# Mutations in a nanobody designed against 4'-phosphopantetheinyl transferase

The target is 4'-phosphopantetheinyl transferase: MAHHPSFTELPTELPVTLILADTSAEAAWAREDDSVLTEQERNYAKEFDAEAAATWSAGRVVLRHVLGAHLDQDPAAIEIRLDSAGKPRHDECEFSVSRSRRLVLVSVSEDPVGLDVEAIPEREVALEAWQLLHERERAELEALPDDAFAAGFVRVWARTEAFLKALSTGLARDPGLDYIGAWPEPHSPHPDVDIHDGHSAAIPFTRRPHRHTTERIPRRSSAAADMYP

Starting nanobody, numbered sequentially along the chain: EVQLVESGGGLVQPGGSLRLSCAASGFFFVRYDMSWVRQAPGKGLEWVATISSLGQYKDYVDSVKGRFTISRDNAKKSLYLQMNSLRAEDTAVYYCAKLNSDDYYLDSRGQGTLVTVSS

Predicted complex (target, then binder):
Amino acid sequence: MAHHPSFTELPTELPVTLILADTSAEAAWAREDDSVLTEQERNYAKEFDAEAAATWSAGRVVLRHVLGAHLDQDPAAIEIRLDSAGKPRHDECEFSVSRSRRLVLVSVSEDPVGLDVEAIPEREVALEAWQLLHERERAELEALPDDAFAAGFVRVWARTEAFLKALSTGLARDPGLDYIGAWPEPHSPHPDVDIHDGHSAAIPFTRRPHRHTTERIPRRSSAAADMYP
Amino acid sequence: EVQLVESGGGLVQPGGSLRLSCAASGFFFVRYDMSWVRQAPGKGLEWVATISSLGQYKDYVDSVKGRFTISRDNAKKSLYLQMNSLRAEDTAVYYCAKLNSDDYYLDSRGQGTLVTVSS
């Protein structure tokens, strides 16, 4: 199950398991014990210096343990593959991963699921990126008090990113194409998750194929390509 | 197609400064965390700095803290590295890199720009 001591299961109304891991203090075990990684993953990590390798490896160790607990399988035996949009996949479950600083957030479900976690930016950064949102969202955010603007912006942003990740549209889909909304709605398809850390996080309902999901950017580093046969 | 084009490298004396730039295209730049990585001759890639997609936070390898500053301009789809107090050990090819948001790996990098720090 997903009850590893270093994981925190977050509450949700969705048929989704949400796991938060802090890789800072607990990354000692994730950074020191990479036995769950495949040889290809270890070889990928070795192309970097020790700190960069440890940083990447800790996140992958967390993911493998979360999936292992969910699937009741050896984390080392889990087969993670990239789809055509570059999203990691498993044959027996749907999952999404998002990282913010030391935090790794994983959602696991039987249905397509997205996930995004974002730190609240400085107001000037939010104003710059706000122009990229759907016109209706821009108007909704403009109606907020000045001191709520950055938090409102990142709420929309996290919802939009999570939605796009669930659609598996890859890198190309314009975040301004779809109206997601700035307000908590009683039946929102993109509910927020409270992680109490100056962050906004969202989990979309994305079971229904979207009409504009065909754009893709199939990109990878040479090392990453070798890691995913 | 993702394209990352670095510029601003060159020859500089120890103690000097350079500002690297990276022009990004072929993806929605603001959606992705970005990094600078470097490779000295005969060595593996060394992570130098990462900046979050909206610029909320920045991280650096210890050897460059206080000397290097990563920044981004999302409207111009550009990434920057201000390098001050350069040292001989900073000599490397510097690459702009895009991080995969689903998998925590460098999924794209440019062709690099050479920085040589020599007397």

All structures and effects on binding described here are computed, and none is measured.

## F28I + L106I

The F28I + L106I mutant has higher predicted affinity than the starting design and becomes the parent. In CDR1, F28 lies against the target loop from A172 to P175, which isoleucine only grazes. In CDR3, I106 keeps leucine's contact with target F48 and its backbone hydrogen bond to target Y44, while another backbone bond moves from target S221 to S222. These contacts do not explain the gain, and neither mutation can be credited alone.

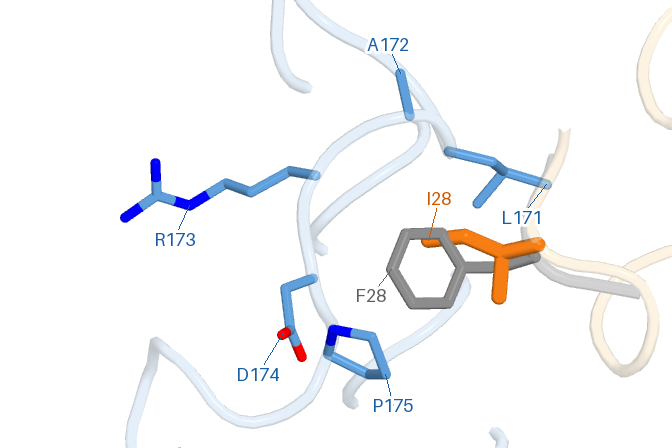
F28I beside target residues L171 to P175, with the old side chain in gray, the new one in orange and the target residues in blue. Here and below, any dashes link polar atoms that lie close in one sampled model; the description keeps to bonds found in a majority of the models.

## D107F

With D107F, the modelled interface deteriorates, so the parent is retained. This CDR3 aspartate only brushes target R220 and S222, and phenylalanine finds no lasting partner. The nanobody also changes position, separating its R31, Y57 and D103 from target L164, R101 and P88, respectively. The cost may therefore come from displacing other parts of the binder.

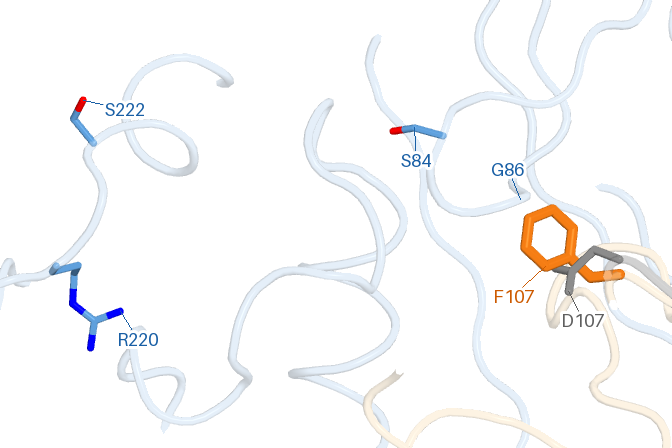
D107F with target S84, G86, R220 and S222.

## D103Q

D103Q lowers predicted affinity and is not kept. In CDR3, D103 forms a salt bridge with target R60 and a hydrogen bond with target Y228. Glutamine still hydrogen-bonds to R60, but its neutral amide cannot supply the ion pair, and the Y228 bond disappears. Framework L45 also loses target E47 and F48. A negative charge opposite R60 appears to be worth more than polarity alone.

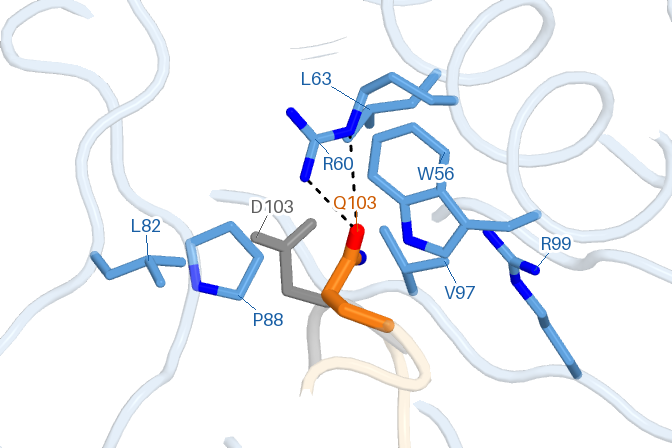
D103Q among target residues including W56, R60 and P88.

## I28R + V30L + Y32L

Predicted affinity is lower for the CDR1 mutant I28R + V30L + Y32L, and the parent stands. R28 gains a salt bridge to target E161, and L30 meets target L132 and W157 as valine does. However, L32 gives up tyrosine's contact with target L171, while binder R31 leaves target L164 for W157. Because R31 already pairs with E161 in the parent, a second arginine may add little, although the individual effects are unresolved.

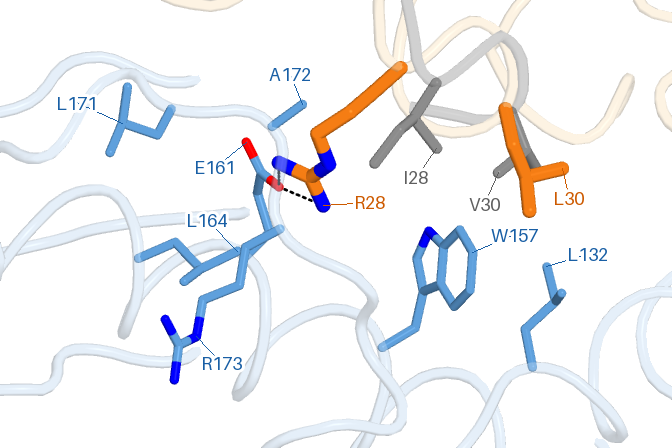
I28R and V30L with target residues including L132, W157, E161 and A172.

## Y57S + D102I

The modelled interface deteriorates sharply with Y57S + D102I, and both are discarded. In CDR2, the small serine loses tyrosine's contact with target R101 and scarcely reaches A119. In CDR3, isoleucine stays against target K87 and P88 and adds V97, but forfeits aspartate's salt bridges to K87 and K165. Binder D59 also loses its salt bridge to target R101. Leaving these basic residues without their acidic partners is a plausible cause, to which either mutation could contribute.

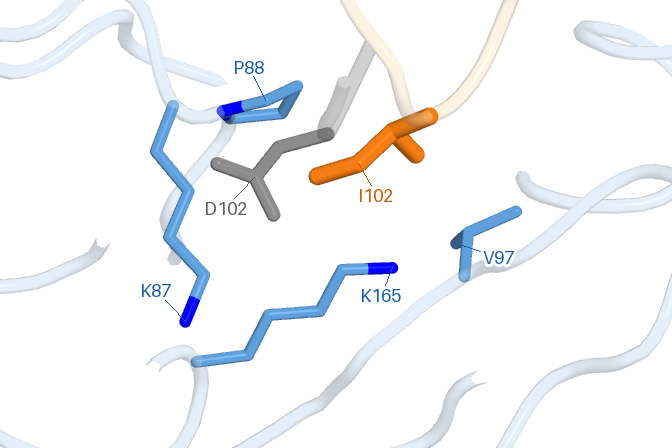
D102I with target K87, P88, V97 and K165.

## R31W + L54A

R31W + L54A gives much lower predicted affinity and is rejected. In the parent, R31 of CDR1 pairs with target E161 and touches L164 and P175, while L54 of CDR2 rests against the aromatic target residues F153 and W157. The mutant cannot be placed reliably on the target, so its contacts are unknown. Removing a charge pair and shortening a hydrophobic side chain together may take away too much anchoring.

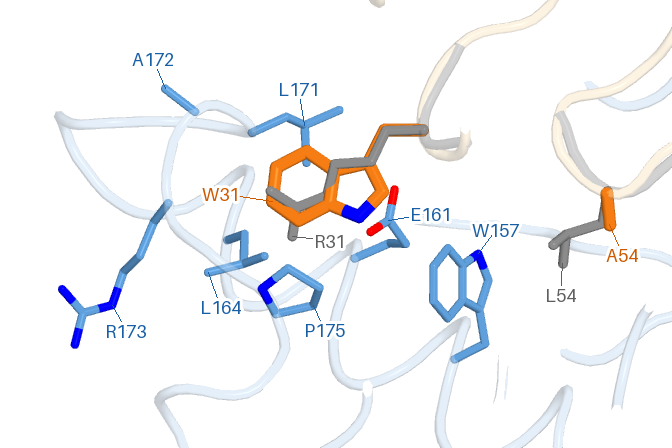
R31W and L54A, with the mutant superimposed on the parent's pose, near target residues including W157, E161 and L164.

## Y105K

Y105K improves the modelled interface and joins F28I and L106I in the parent. The CDR3 tyrosine contacts target Y44 and A224, whereas lysine lies against Y44 and W56. A long aliphatic chain ending in a positive charge can sit favorably against aromatic rings, which may explain the gain. Elsewhere, binder L54 and Y57 pick up target P121 and S100, respectively, and the backbone of binder S101 hydrogen-bonds to target K165.

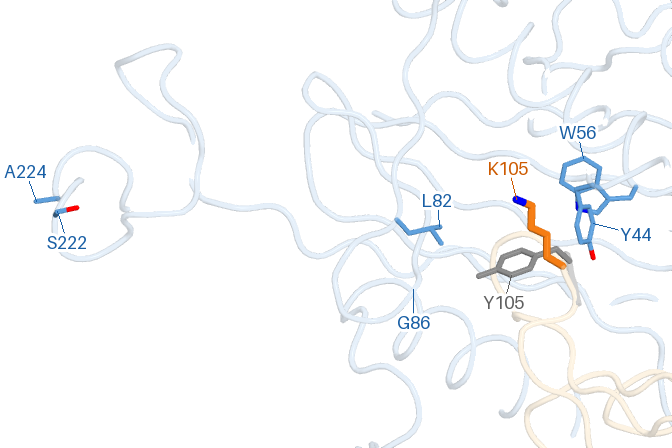
Y105K with target residues including Y44, W56 and A224.

## F27I + Y32R + Y104L

For F27I + Y32R + Y104L, predicted affinity is lower, and none of the three is adopted. In CDR1, I27 loses target L171, although R32 still reaches it. In CDR3, Y104 lies along target S98 and R99 and hydrogen-bonds to the R99 backbone. Leucine lacks that bond, instead touching target G59 and R99 and bonding through its own backbone to W56. The loss could arise in either loop.

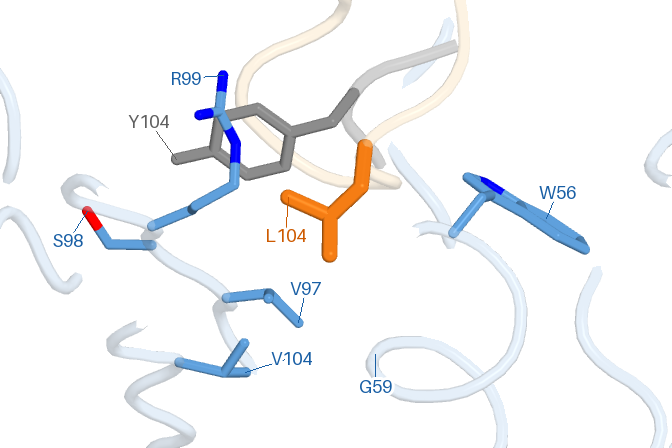
Y104L with target residues including W56, G59, S98 and R99.

## D103G

Predicted affinity is far lower with D103G, so aspartate stays. Glycine abandons the salt bridge to target R60 and the contact with P88, and its backbone bonds to target R99 instead of W56. The neighboring binder residues S101 and D102 lose contacts too. Together with D103Q, this suggests that the charge matters, and that removing the side chain additionally loosens this stretch of CDR3.

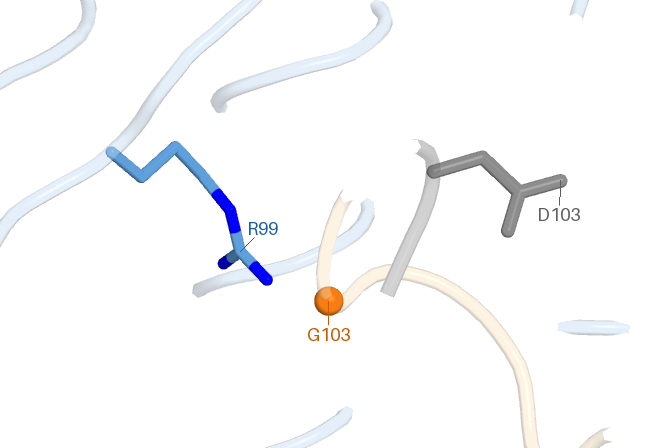
D103G near target R99, with the parent superimposed on the mutant's pose.

## L99P + K105Y + I106L

Combining L99P + K105Y + I106L makes the modelled interface deteriorate severely, and the parent is unchanged. The restored Y105 touches target Y44, W56 and L82, and the restored L106 has the same partners as isoleucine. Binder position 99 has no persistent target contact as either leucine or proline, so local contacts explain little. Proline may distort CDR3, but the mutant also undoes the favorable Y105K.

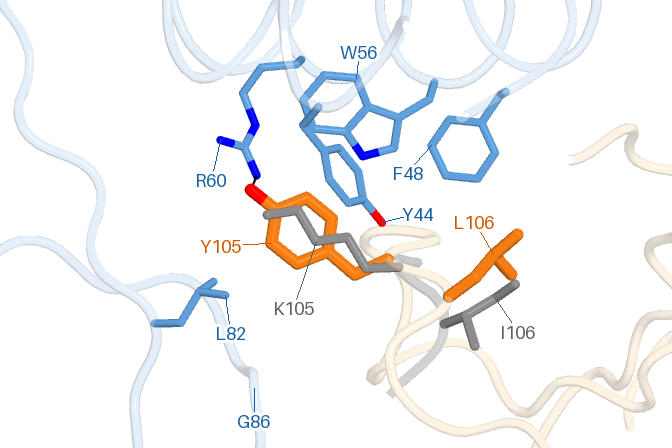
K105Y and I106L with target residues including Y44, F48, W56 and L82.

## Y32I

Y32I leaves predicted affinity essentially unchanged and is not carried forward. Tyrosine rests against target L171, which isoleucine only skims. Binder F27 also loses L171, while binder R31 gains target P175. Close contact with L171 from these CDR1 aromatics thus seems dispensable.

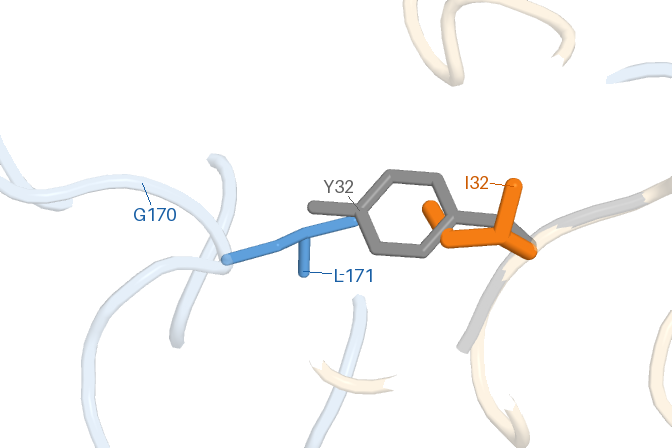
Y32I beside target G170 and L171.

## K105N

The K105N mutant has lower predicted affinity, and lysine is retained. Asparagine touches the same target residues, Y44 and W56, so no lost partner accounts for the result. Its shorter, neutral side chain may engage these rings less well, consistent with lysine also being preferred to the uncharged tyrosine.

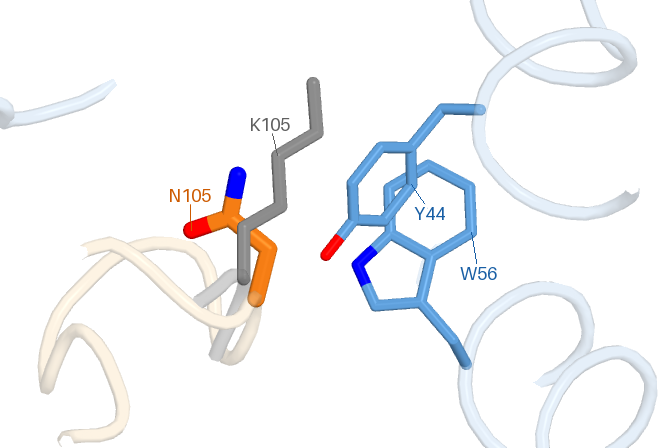
K105N beside target Y44 and W56.

## I28V + V30M + Y57E

The modelled interface is about as good with I28V + V30M + Y57E as without, and the parent remains. V28 contacts target A172, and M30 adds target A129 to L132 and W157. E57 hydrogen-bonds to target S100 and forms a salt bridge with R101, but binder D59 loses its own bridge to that arginine. Binder L54 also loses target P121 and V125. The gains and losses may cancel, with one acid simply replacing another at R101.

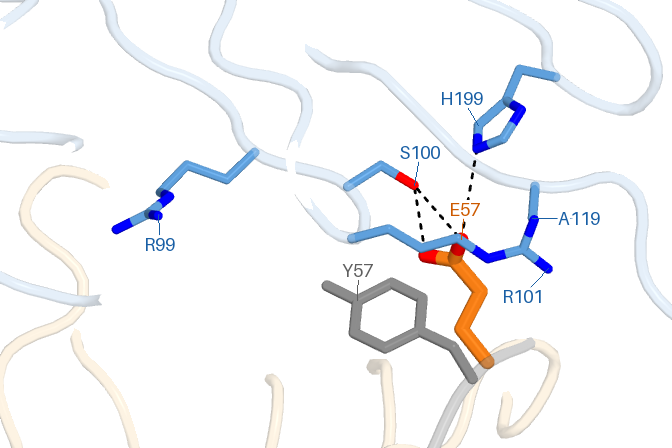
Y57E with target residues including S100, R101 and A119.

## Y104P

Y104P lowers predicted affinity greatly and is set aside. Tyrosine's contacts with target S98 and R99, including the hydrogen bond to the R99 backbone, give way to proline contacts with target F48 and A52. The nanobody settles differently, and its R31, W47 and L54 each lose a contact. Losing the phenol ring and constraining the backbone probably both disturb how CDR3 is seated.

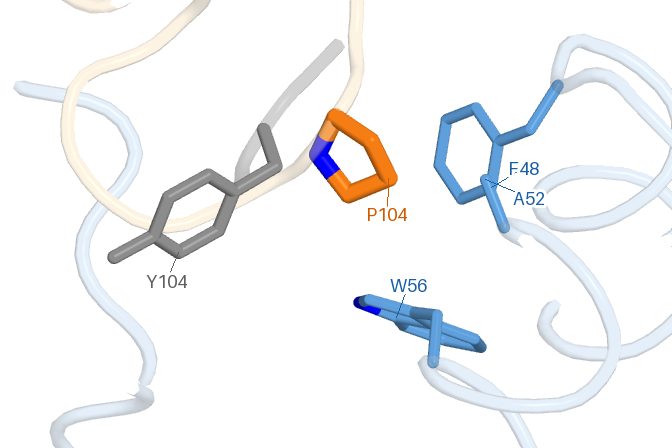
Y104P with target F48, A52 and W56, the parent being superimposed on the mutant's pose.

## I28F + F29L + D102E

With I28F + F29L + D102E, the modelled interface improves, and all three mutations are kept. F28 again lies along target A172 to P175, while position 29 makes no lasting target contact before or after. In this parent, D102 merely touches target K87 and P88. The longer glutamate forms a salt bridge with K87, contacts P88 and K165, and hydrogen-bonds to target S96 and the V97 backbone. Its extra reach is a plausible source of the gain, but no mutant isolates it.

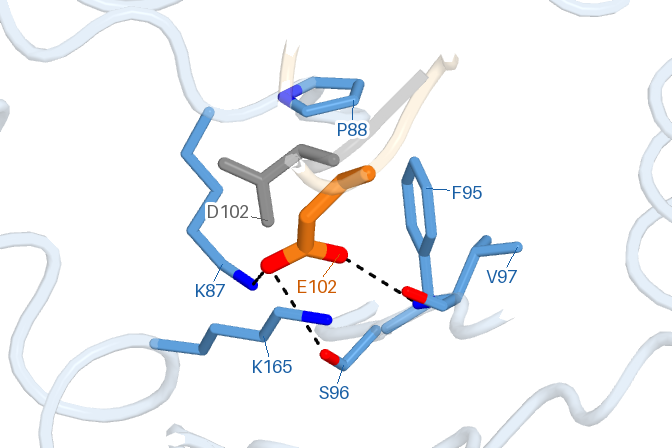
D102E with target residues including K87, S96, V97 and K165.

## F28H + K98I + K105Y

Predicted affinity is much lower for F28H + K98I + K105Y, which does not replace the parent. Of the target loop covered by F28, histidine retains only P175. In CDR3, I98 touches target L171 as lysine does, while Y105 keeps target Y44 but trades W56 for L82 and a hydrogen bond to the G86 backbone. Adjacent binder Y104 loses target S98 and its bond to the R99 backbone. The result fits a preference for lysine at 105, although the other mutations may contribute.

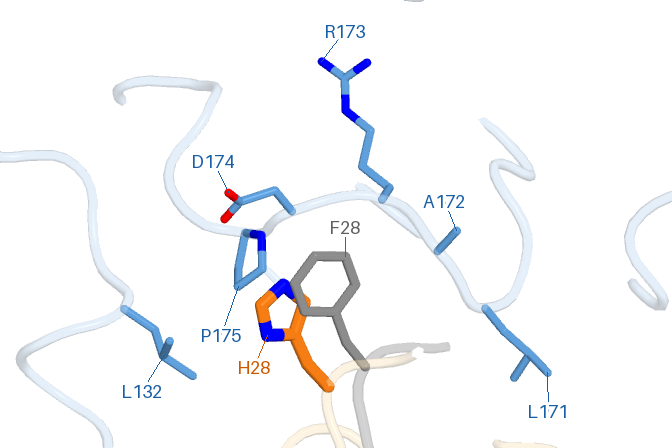
F28H with target L132 and L171 to P175.

## The resulting design

The best design overall carries F29L + D102E + Y105K + L106I, with position 28 returned to phenylalanine. Its predicted affinity is much higher than that of the starting nanobody, and its interface is modelled with confidence.

Final sequence: EVQLVESGGGLVQPGGSLRLSCAASGFFLVRYDMSWVRQAPGKGLEWVATISSLGQYKDYVDSVKGRFTISRDNAKKSLYLQMNSLRAEDTAVYYCAKLNSEDYKIDSRGQGTLVTVSS

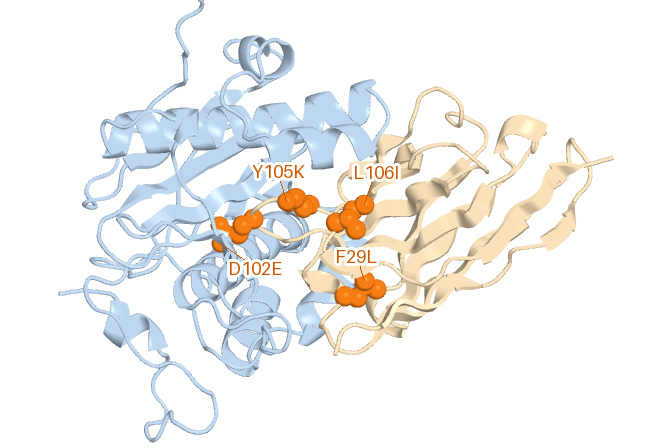
The whole final complex, with the target in pale blue, the binder in pale orange and the side chains that differ from the start as orange spheres.

## What the predictions favor

The clearest preferences lie in binder CDR3. Single mutations support aspartate at 103 opposite target R60, tyrosine rather than proline at 104 along target S98 and R99, and lysine at 105 against target Y44 and W56. Combined mutations suggest an acid at 102, probably glutamate, near target K87 and K165, and are compatible with an aliphatic residue at 106 against target F48.

Outside CDR3, the predictions favor keeping binder R31 paired with target E161 and a sizeable hydrophobic residue at 54 against target F153 and W157, although these are only tested together. Binder position 32 tolerates isoleucine, position 28 appears in improved designs as both isoleucine and phenylalanine, and positions 30 and 57 accept methionine and glutamate within a combined mutant.

The predictions argue against neutralizing the acids at binder positions 102 and 103, placing glycine at 103 or proline at 104, replacing K105 with tyrosine or asparagine, and putting phenylalanine at 107. A new salt bridge to a target residue that already has a partner brings no predicted gain in the combinations tried.